Client: Which surface of the bacterial ribonuclease VapC does this minibinder cover?

The target is: MKNNSLIYLLDTNVCIMYLKGKSLSINHHLDNLEPEKIAVCSVVKAELFYGSMRSNNLQKAIAVQKIFIEQFVSLPFDDECAENYGKIRADLANSGTPISSNDIQIASIALVNNLILVTHNVREFKRVKGLQIEDWEIV

The starting binder is: SEAERLLEKVIELAQEIVKVLKRDPKKAEKLARQLKLLVRALKDDDDDDDDDDDDDVDDIIIDLALRLVNKVFFIREKERRRNQ

In silico complex, binder last:
Amino acid sequence: MKNNSLIYLLDTNVCIMYLKGKSLSINHHLDNLEPEKIAVCSVVKAELFYGSMRSNNLQKAIAVQKIFIEQFVSLPFDDECAENYGKIRADLANSGTPISSNDIQIASIALVNNLILVTHNVREFKRVKGLQIEDWEIV
Amino acid sequence: SEAERLLEKVIELAQEIVKVLKRDPKKAEKLARQLKLLVRALKDDDDDDDDDDDDDVDDIIIDLALRLVNKVFFIREKERRRNQ
């Protein structure tokens, strides 16, 4: 069952920019949205936890990630996403415009769940047919 | 140190708030008021301490906690407007 309240899926860089306070525009968008409208998927979580595991202060870095992540809806890369991943990857290969495997996984989750992907990497993600994109780093 | 003890309490309160935020926003608001006071105390002590990379995570925790407090108040205000 789809979550009827969900609107947005955040990419990894948006999460990092929010946590480090490096974009007032990202902070403004996120701080003015109800958390049940926002998803952070398992692929993004894996990237965030990788960054935490490399930190000089492991315990505090993990606490930061959990306080952030646990506010939002968690979405897995499941079998329906895997089917969509295959289609996206084949389309991009045929066009000669590959994007990373993690980015394809994130895009597949957004498409399966009918979410708007929030990313600054518009150039690459716009290659994915049917993907709705917003860039919260622009005015 | 007292700053370290305050930061540990900030983390604990932030974690509690996140756990109850969706199911009990009134409780989240009570906890957020407590967290706001701790964050203010900690920011007043630490604003002059611009140190190396090891302190960056402390600043992130403090800022994230304040944003969580503001998020709780945002949610509660929306609930009050719906109930009017």

Consultant: A mostly helical face with a hydrophobic centre and charged edges, met by the binder's first and third helices. All structures and binding outcomes here come from computation, not measurement. I label the target's residues as such; all others are the binder's.

Client: The first trial combines Lys22Tyr, Asp54Glu, Ile60Thr and Leu64Ile. What happens?

Consultant: Lys22 and the loop residue Asp54 only graze the target. In the third helix, Ile60 rests on target Val64, and Leu64 on target Leu19, Val64 and Ile67. Predicted affinity is lower, so the start remains the current lead. Thr60 and Ile64 keep those partners, Ile64 adds target Tyr18, and Tyr22 reaches target Pro35, so the contacts don't explain the drop.

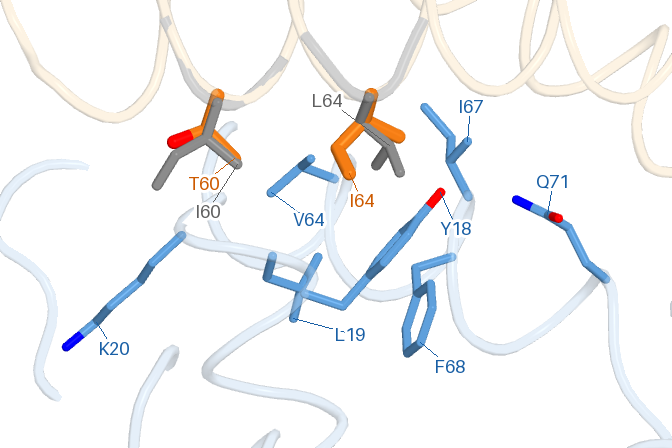
Leu64Ile and Ile60Thr near target Leu19, Val64 and Ile67, with old side chains gray, new ones orange and target residues blue. Only one of the repeated predictions is pictured each time, with dashes for its possible hydrogen bonds; only those that persist from model to model count as bonds in the text.

Client: What about Ile11Lys with Arg67Val?

Consultant: Ile11 is peripheral, while Arg67 hydrogen-bonds to target Asn27 and the backbone of target Tyr18 and Leu19. The pair is expected to hurt badly, and no reliable complex emerges. Valine's side chain cannot make those bonds, which may contribute.

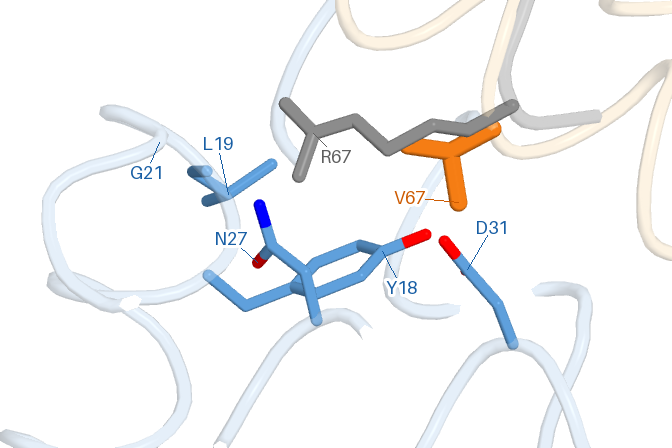
Arg67Val overlaid on the earlier pose, beside target Tyr18, Leu19 and Asn27.

Client: And Ile61Trp, Leu68Glu, Lys71Val and Phe74Asn?

Consultant: Ile61 touches target Lys60 and Val64, Leu68 target Gln71, and Phe74 target Asn32 and Leu33. Lys71 hydrogen-bonds to the target backbone at Leu30, Asp31 and Leu33. Predicted affinity is far lower, with the binder's placement uncertain. Packing and hydrogen bonding probably suffer together.

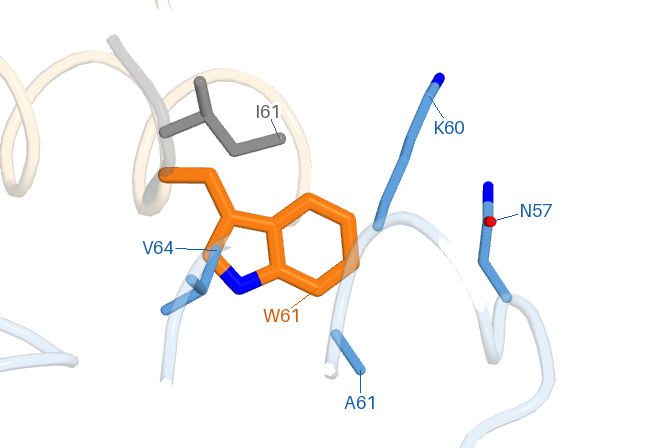
Ile61Trp overlaid on the earlier pose, near target Lys60 and Val64.

Client: How do Leu7Val, Ile60Arg, Leu64Thr and Phe74Tyr fare?

Consultant: Leu7 skims target Lys60, Ile60 and Leu64 share target Val64, and Phe74 covers target Asn32 and Leu33. This is expected to be a weaker binder. Arg60 turns to target Lys20 and Thr64 retains only target Val64. The thinner hydrophobic cover may outweigh Tyr74's new hydrogen bond to the backbone of target Asn32.

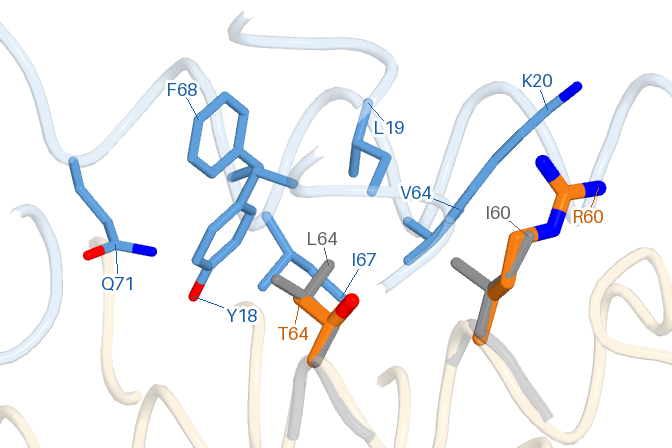
Leu64Thr and Ile60Arg with target Leu19, Lys20, Val64 and Ile67.

Client: What of Ala14Val with Asp54Pro?

Consultant: Ala14, in the first helix, sits against target Ile67, and Asp54 brushes target Asn56. Predicted affinity is much lower. Val14 still touches target Ile67, but Gln15 and Val18 lose it, with Gln15 shifting to target Glu70. Valine may crowd the helix aside, or proline may distort the loop.

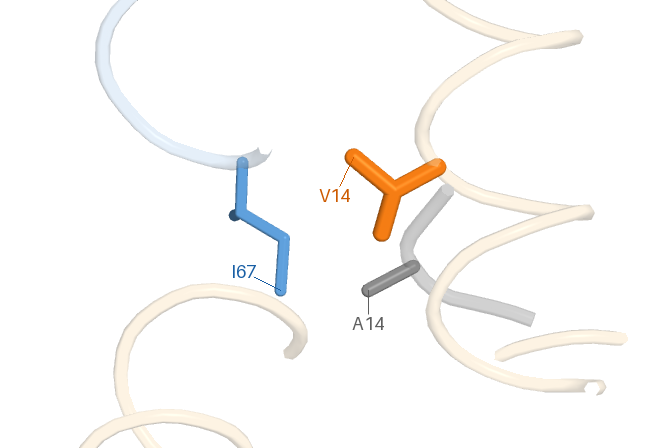
Ala14Val beside target Ile67.

Client: Suppose the substitutions are Leu21Val, Ile61Val, Leu68Arg and Phe74Trp?

Consultant: Leu21 hardly reaches target Pro35, while Ile61, Leu68 and Phe74 lie against target Val64, Gln71 and Asn32, respectively. The set is expected to hurt greatly and gives no dependable binding geometry. Placing a charge at the hydrophobic position 68 is one possible cause.

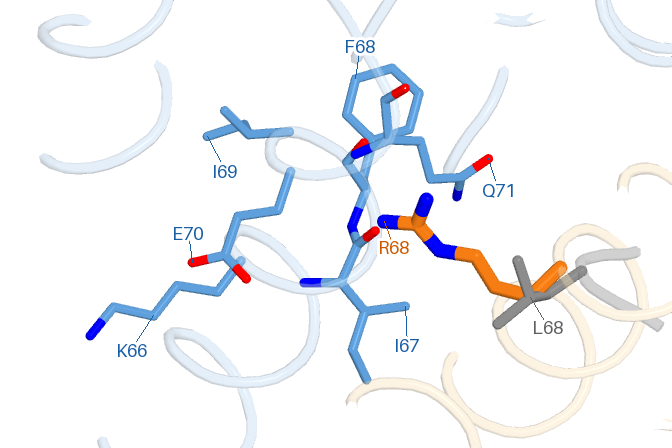
Leu68Arg overlaid on the earlier pose, near target Ile67 and Gln71.

Client: And Val18Ala with Arg67Lys?

Consultant: Val18 contacts target Ile67, Glu70 and Gln71, and Arg67 bonds to target Tyr18, Leu19 and Asn27. Predicted affinity is higher, making this the current lead. Ala18 keeps target Ile67 and Glu70, and Lys67 keeps target Tyr18. Leu21 now settles on target Pro35 and Gln71, and Leu7 on target Lys60. Perhaps the smaller alanine lets the first helix sit closer, though neither substitution is tested alone.

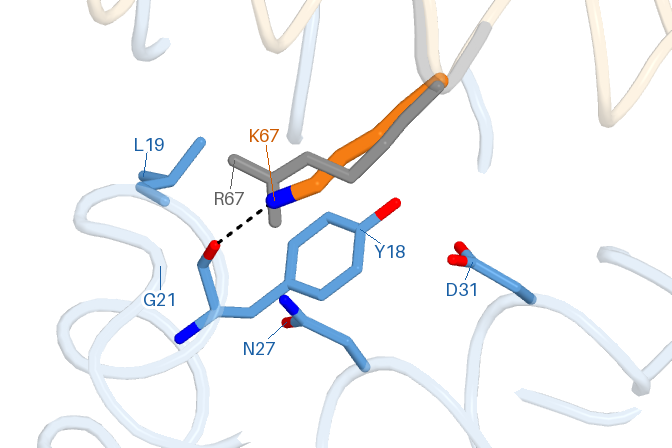
Arg67Lys with target Tyr18, Leu19 and Asn27.

Client: What do Leu21Phe, Leu64Ile, Lys67Glu and Ile75Val do?

Consultant: Leu21 and Ile75 share target Pro35, Leu64 covers the hydrophobic centre, and Lys67 bonds to the backbone of target Tyr18. The variant is expected to be a far weaker binder, without a trustworthy placement. Glutamate cannot donate that hydrogen bond and might be repelled by nearby target Asp31.

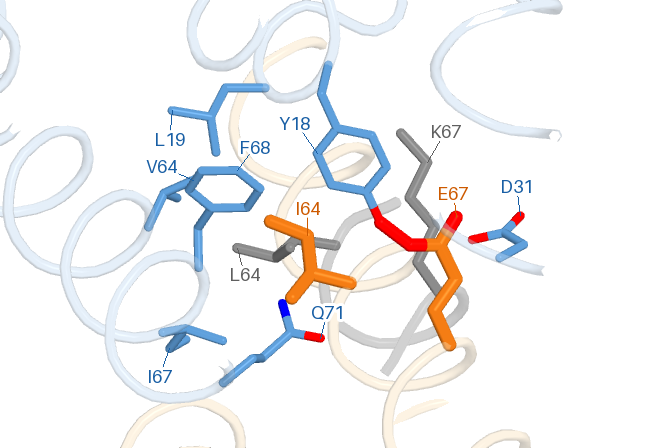
Leu64Ile and Lys67Glu near target Tyr18, Leu19, Asp31 and Val64.

Client: How about Ile61Thr with Ile75Leu?

Consultant: Ile61 leans on target Lys60 and Val64, and Ile75 on target Pro35. These substitutions are expected to hurt. Leu75 keeps its partner and adds target Glu34, but Thr61 scarcely reaches target Val64, and Lys22 loses backbone hydrogen bonds it makes in the current lead. The small, polar threonine probably covers this patch poorly.

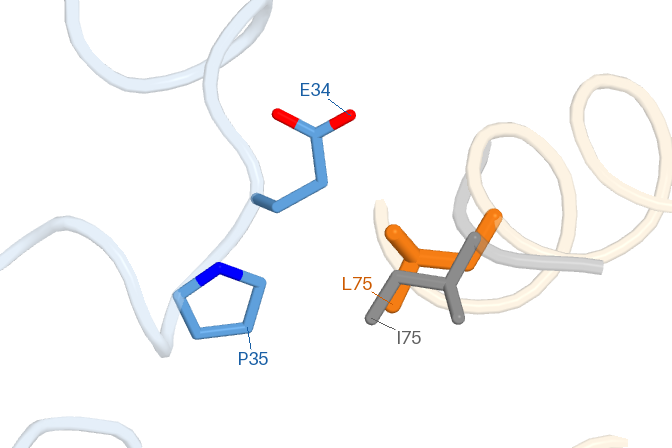
Ile75Leu beside target Glu34 and Pro35.

Client: And Leu21Ser, Ile61Met, Ile75Ser and Arg82His?

Consultant: Leu21 and Ile75 both meet target Pro35, Ile61 meets target Lys60 and Val64, and Arg82 grazes target Glu34. Predicted affinity is far lower, and the interface is unresolved. The serines plausibly strip the target proline of its nonpolar partners.

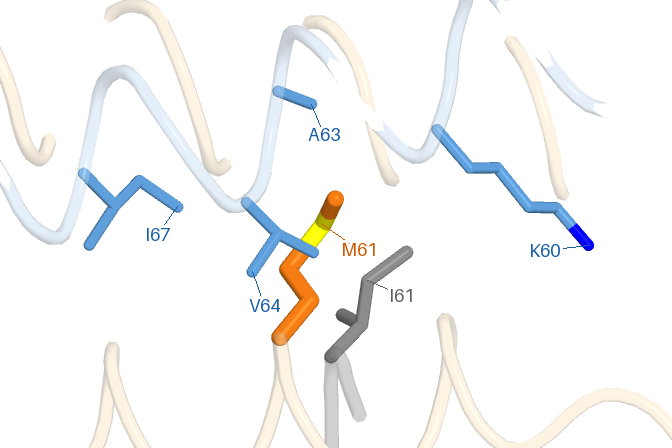
Ile61Met with target Lys60, Ala63 and Val64.

Client: What follows from Lys67Ile and Ile75Asn?

Consultant: Lys67 engages target Tyr18, and Ile75 target Pro35. Together the changes are expected to hurt severely, leaving no credible complex. Both look mismatched: a hydrocarbon replaces a hydrogen-bond donor, and an amide replaces a hydrophobic contact.

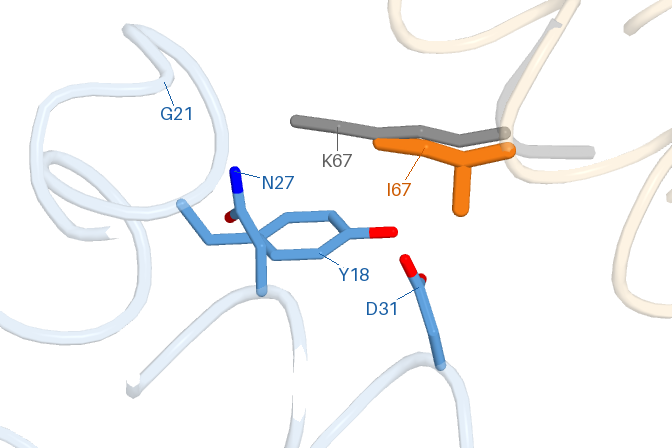
Lys67Ile near target Tyr18, Asn27 and Asp31.

Client: What about Val57Asn, Asp58Glu, Lys67Phe and Phe74Asn?

Consultant: Val57 touches target Asn57 and Lys60, and Asp58 forms a salt bridge with that lysine. Lys67 holds target Tyr18, and Phe74 spans target Asn32 to Glu34. A much weaker binder is expected, with contacts too uncertain to describe. Losing the amine at 67 and nonpolar packing at both ends could be responsible.

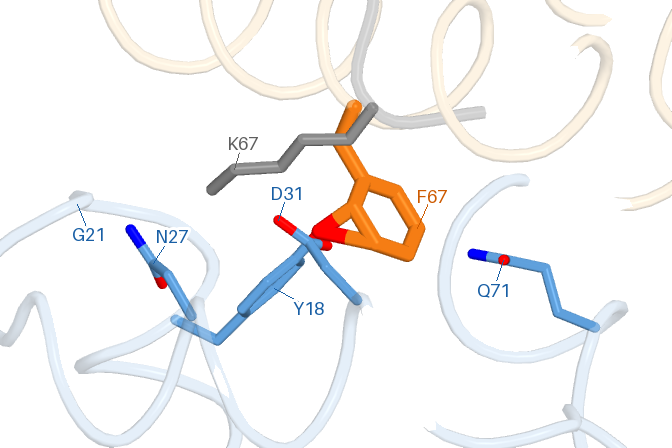
Lys67Phe near target Tyr18, Asn27 and Asp31.

Client: And Lys19Arg, Leu21His, Lys71Tyr and Ile75Leu?

Consultant: Lys19 brushes target Glu70, Leu21 and Ile75 contact target Pro35, and Lys71 bonds to the backbone of target Leu30, Asp31 and Leu33. Predicted affinity is much lower, and no convincing arrangement appears. Tyrosine probably cannot replace an amine that serves several carbonyls at once.

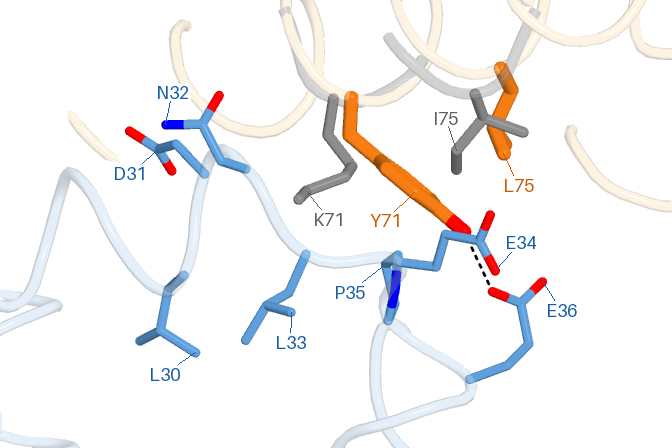
Lys71Tyr and Ile75Leu along target Leu30 to Glu36.

Client: How does the trial of Gln15Leu, Lys22Arg, Lys71Arg and Phe74Met turn out?

Consultant: Gln15 touches target Ile67, and Lys22 meets target Glu36 and the target backbone from Glu70 to Phe72. Lys71 and Phe74 cover the target stretch from Leu30 to Glu34. This is expected to be a stronger binder, and it becomes the current lead.

Leu15 spreads across target Lys66, Ile67 and Glu70. Arg22 lies against target Pro35, Glu36, Phe72 and Val73 while bonding to the backbone of target Gln71 and Phe72. Arg71 keeps backbone bonds to target Leu30 and Leu33, forms a salt bridge with target Asp31, hydrogen-bonds to target Gln71 and touches target Phe72. Met74 retains only target Asn32. Arginine's broad, charged head and leucine's wider packing plausibly contribute, but their effects cannot be separated.

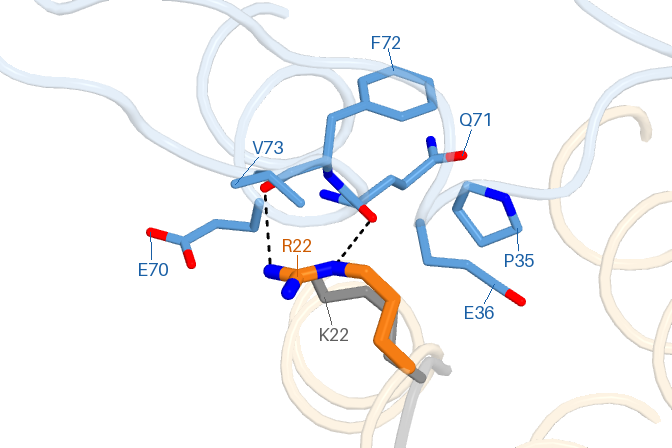
Lys22Arg with target Pro35, Glu36, Gln71, Phe72 and Val73.

Client: What happens with Ala18Gln and Arg71Tyr?

Consultant: Ala18 sits on target Ile67 and Glu70, and Arg71 makes the network around target Asp31. The pair is expected to hurt greatly. Gln18 adds a backbone bond to target Ile67, but Leu15 and Lys19 lose target Glu70. Tyr71 moves to target Pro35 and Glu36. The lost network and crowding at position 18 are both plausible causes.

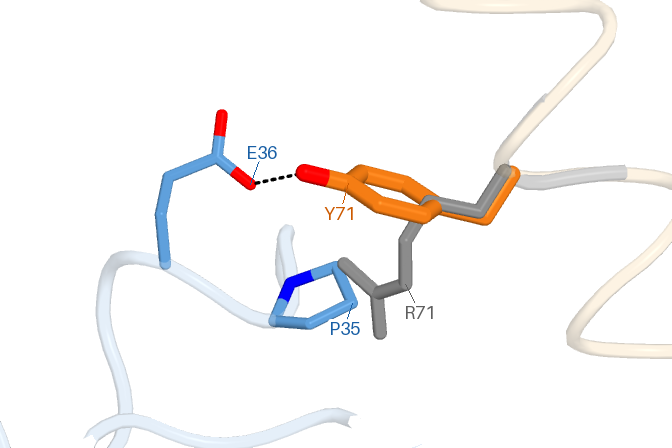
Arg71Tyr near target Pro35 and Glu36, with the old binder overlaid on the new pose.

Client: And Asp58Asn, Ile61Phe, Lys67Asn and Arg71His?

Consultant: Asp58 and Arg71 pair with target Lys60 and Asp31, respectively. Ile61 touches target Lys60 and Val64, and Lys67 target Tyr18. Predicted affinity is far lower. Both salt bridges disappear and Asn67 makes only glancing contact, which probably outweighs Phe61 reaching target Ala63.

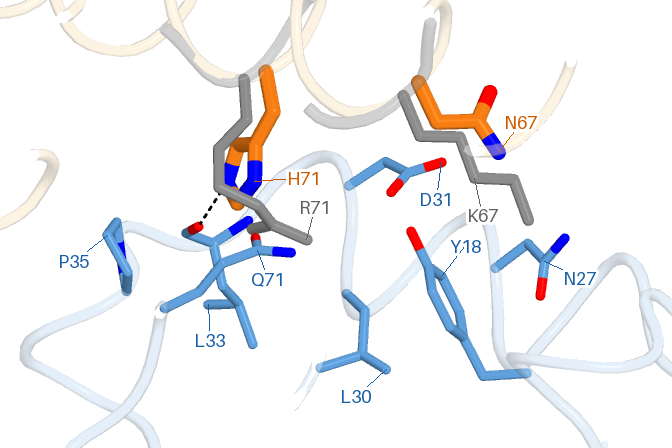
Arg71His and Lys67Asn with target Tyr18, Asp31 and Leu33.

Client: What about Leu21Ile with Asp58Glu?

Consultant: Leu21 rests on target Pro35 and Gln71, and Asp58 pairs with target Lys60. Predicted affinity is essentially unchanged, so neither substitution is carried forward. Ile21 and Glu58 preserve those interactions, presumably because each keeps the original chemistry.

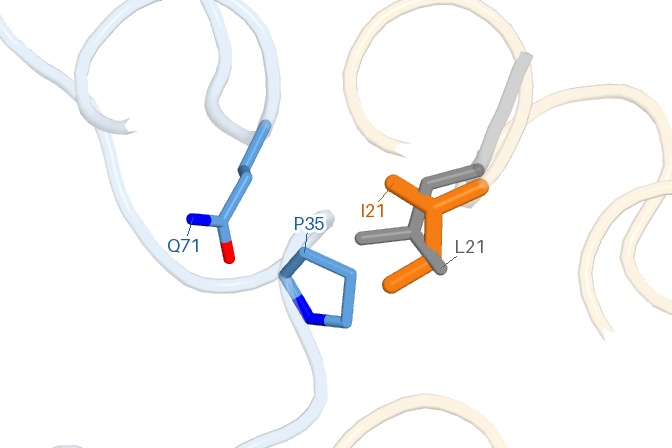
Leu21Ile beside target Pro35 and Gln71.

Client: And Ala14Val, Leu21Ile, Leu68Phe and Ile75Ala?

Consultant: Ala14 meets target Ile67, Leu68 target Gln71, and Leu21 and Ile75 target Pro35. This is expected to be a much weaker binder, with no settled placement. Since Ile21 is tolerated in the previous trial, extra bulk at 14 and 68 or lost packing at 75 seems the likelier cause.

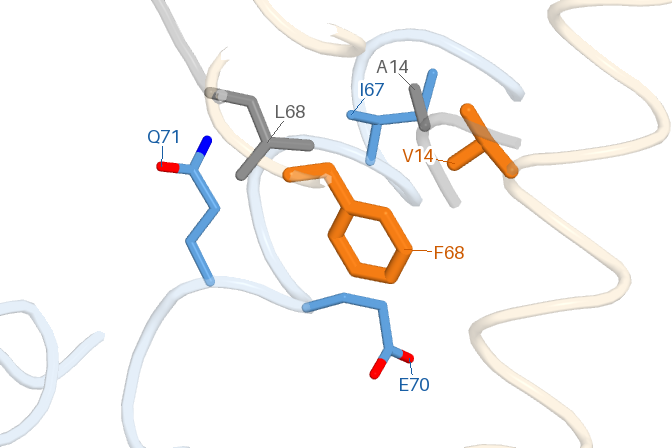
Ala14Val and Leu68Phe near target Ile67, Glu70 and Gln71.

Client: Which design comes out best overall?

Consultant: The current lead, carrying Gln15Leu, Val18Ala, Lys22Arg, Arg67Lys, Lys71Arg and Phe74Met. Its predicted affinity is higher than the starting binder's.

Its sequence is: SEAERLLEKVIELALEIAKVLRRDPKKAEKLARQLKLLVRALKDDDDDDDDDDDDDVDDIIIDLALKLVNRVFMIREKERRRNQ

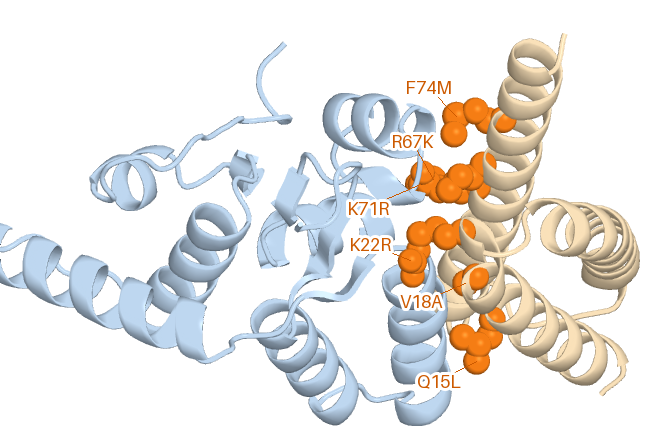
The whole final complex, with the target pale blue, the binder pale orange and side chains that differ from the start as orange spheres.

Client: So what does this target want from a binder?

Consultant: Every trial combines substitutions, so preferences at single positions are inferences. The predictions favor an aliphatic core: Ile60, Ile61 and Leu64 around target Val64, Leu68 against target Gln71, and Ile75 with leucine or isoleucine at 21 against target Pro35. Over target Ile67, they favor small alanines at 14 and 18 beside Leu15.

Around that core, they favor long, positively charged side chains: Arg22 and Arg71 reaching the target's backbone carbonyls, Arg71 also pairing with target Asp31, and Lys67 beside target Tyr18. An acid at 58 complements target Lys60, as the unvaried Lys78 does target Glu34.

They disfavor combinations that remove the positive charge at 67 or 71, enlarge 14 or 18, or put polar or aromatic side chains into the aliphatic core.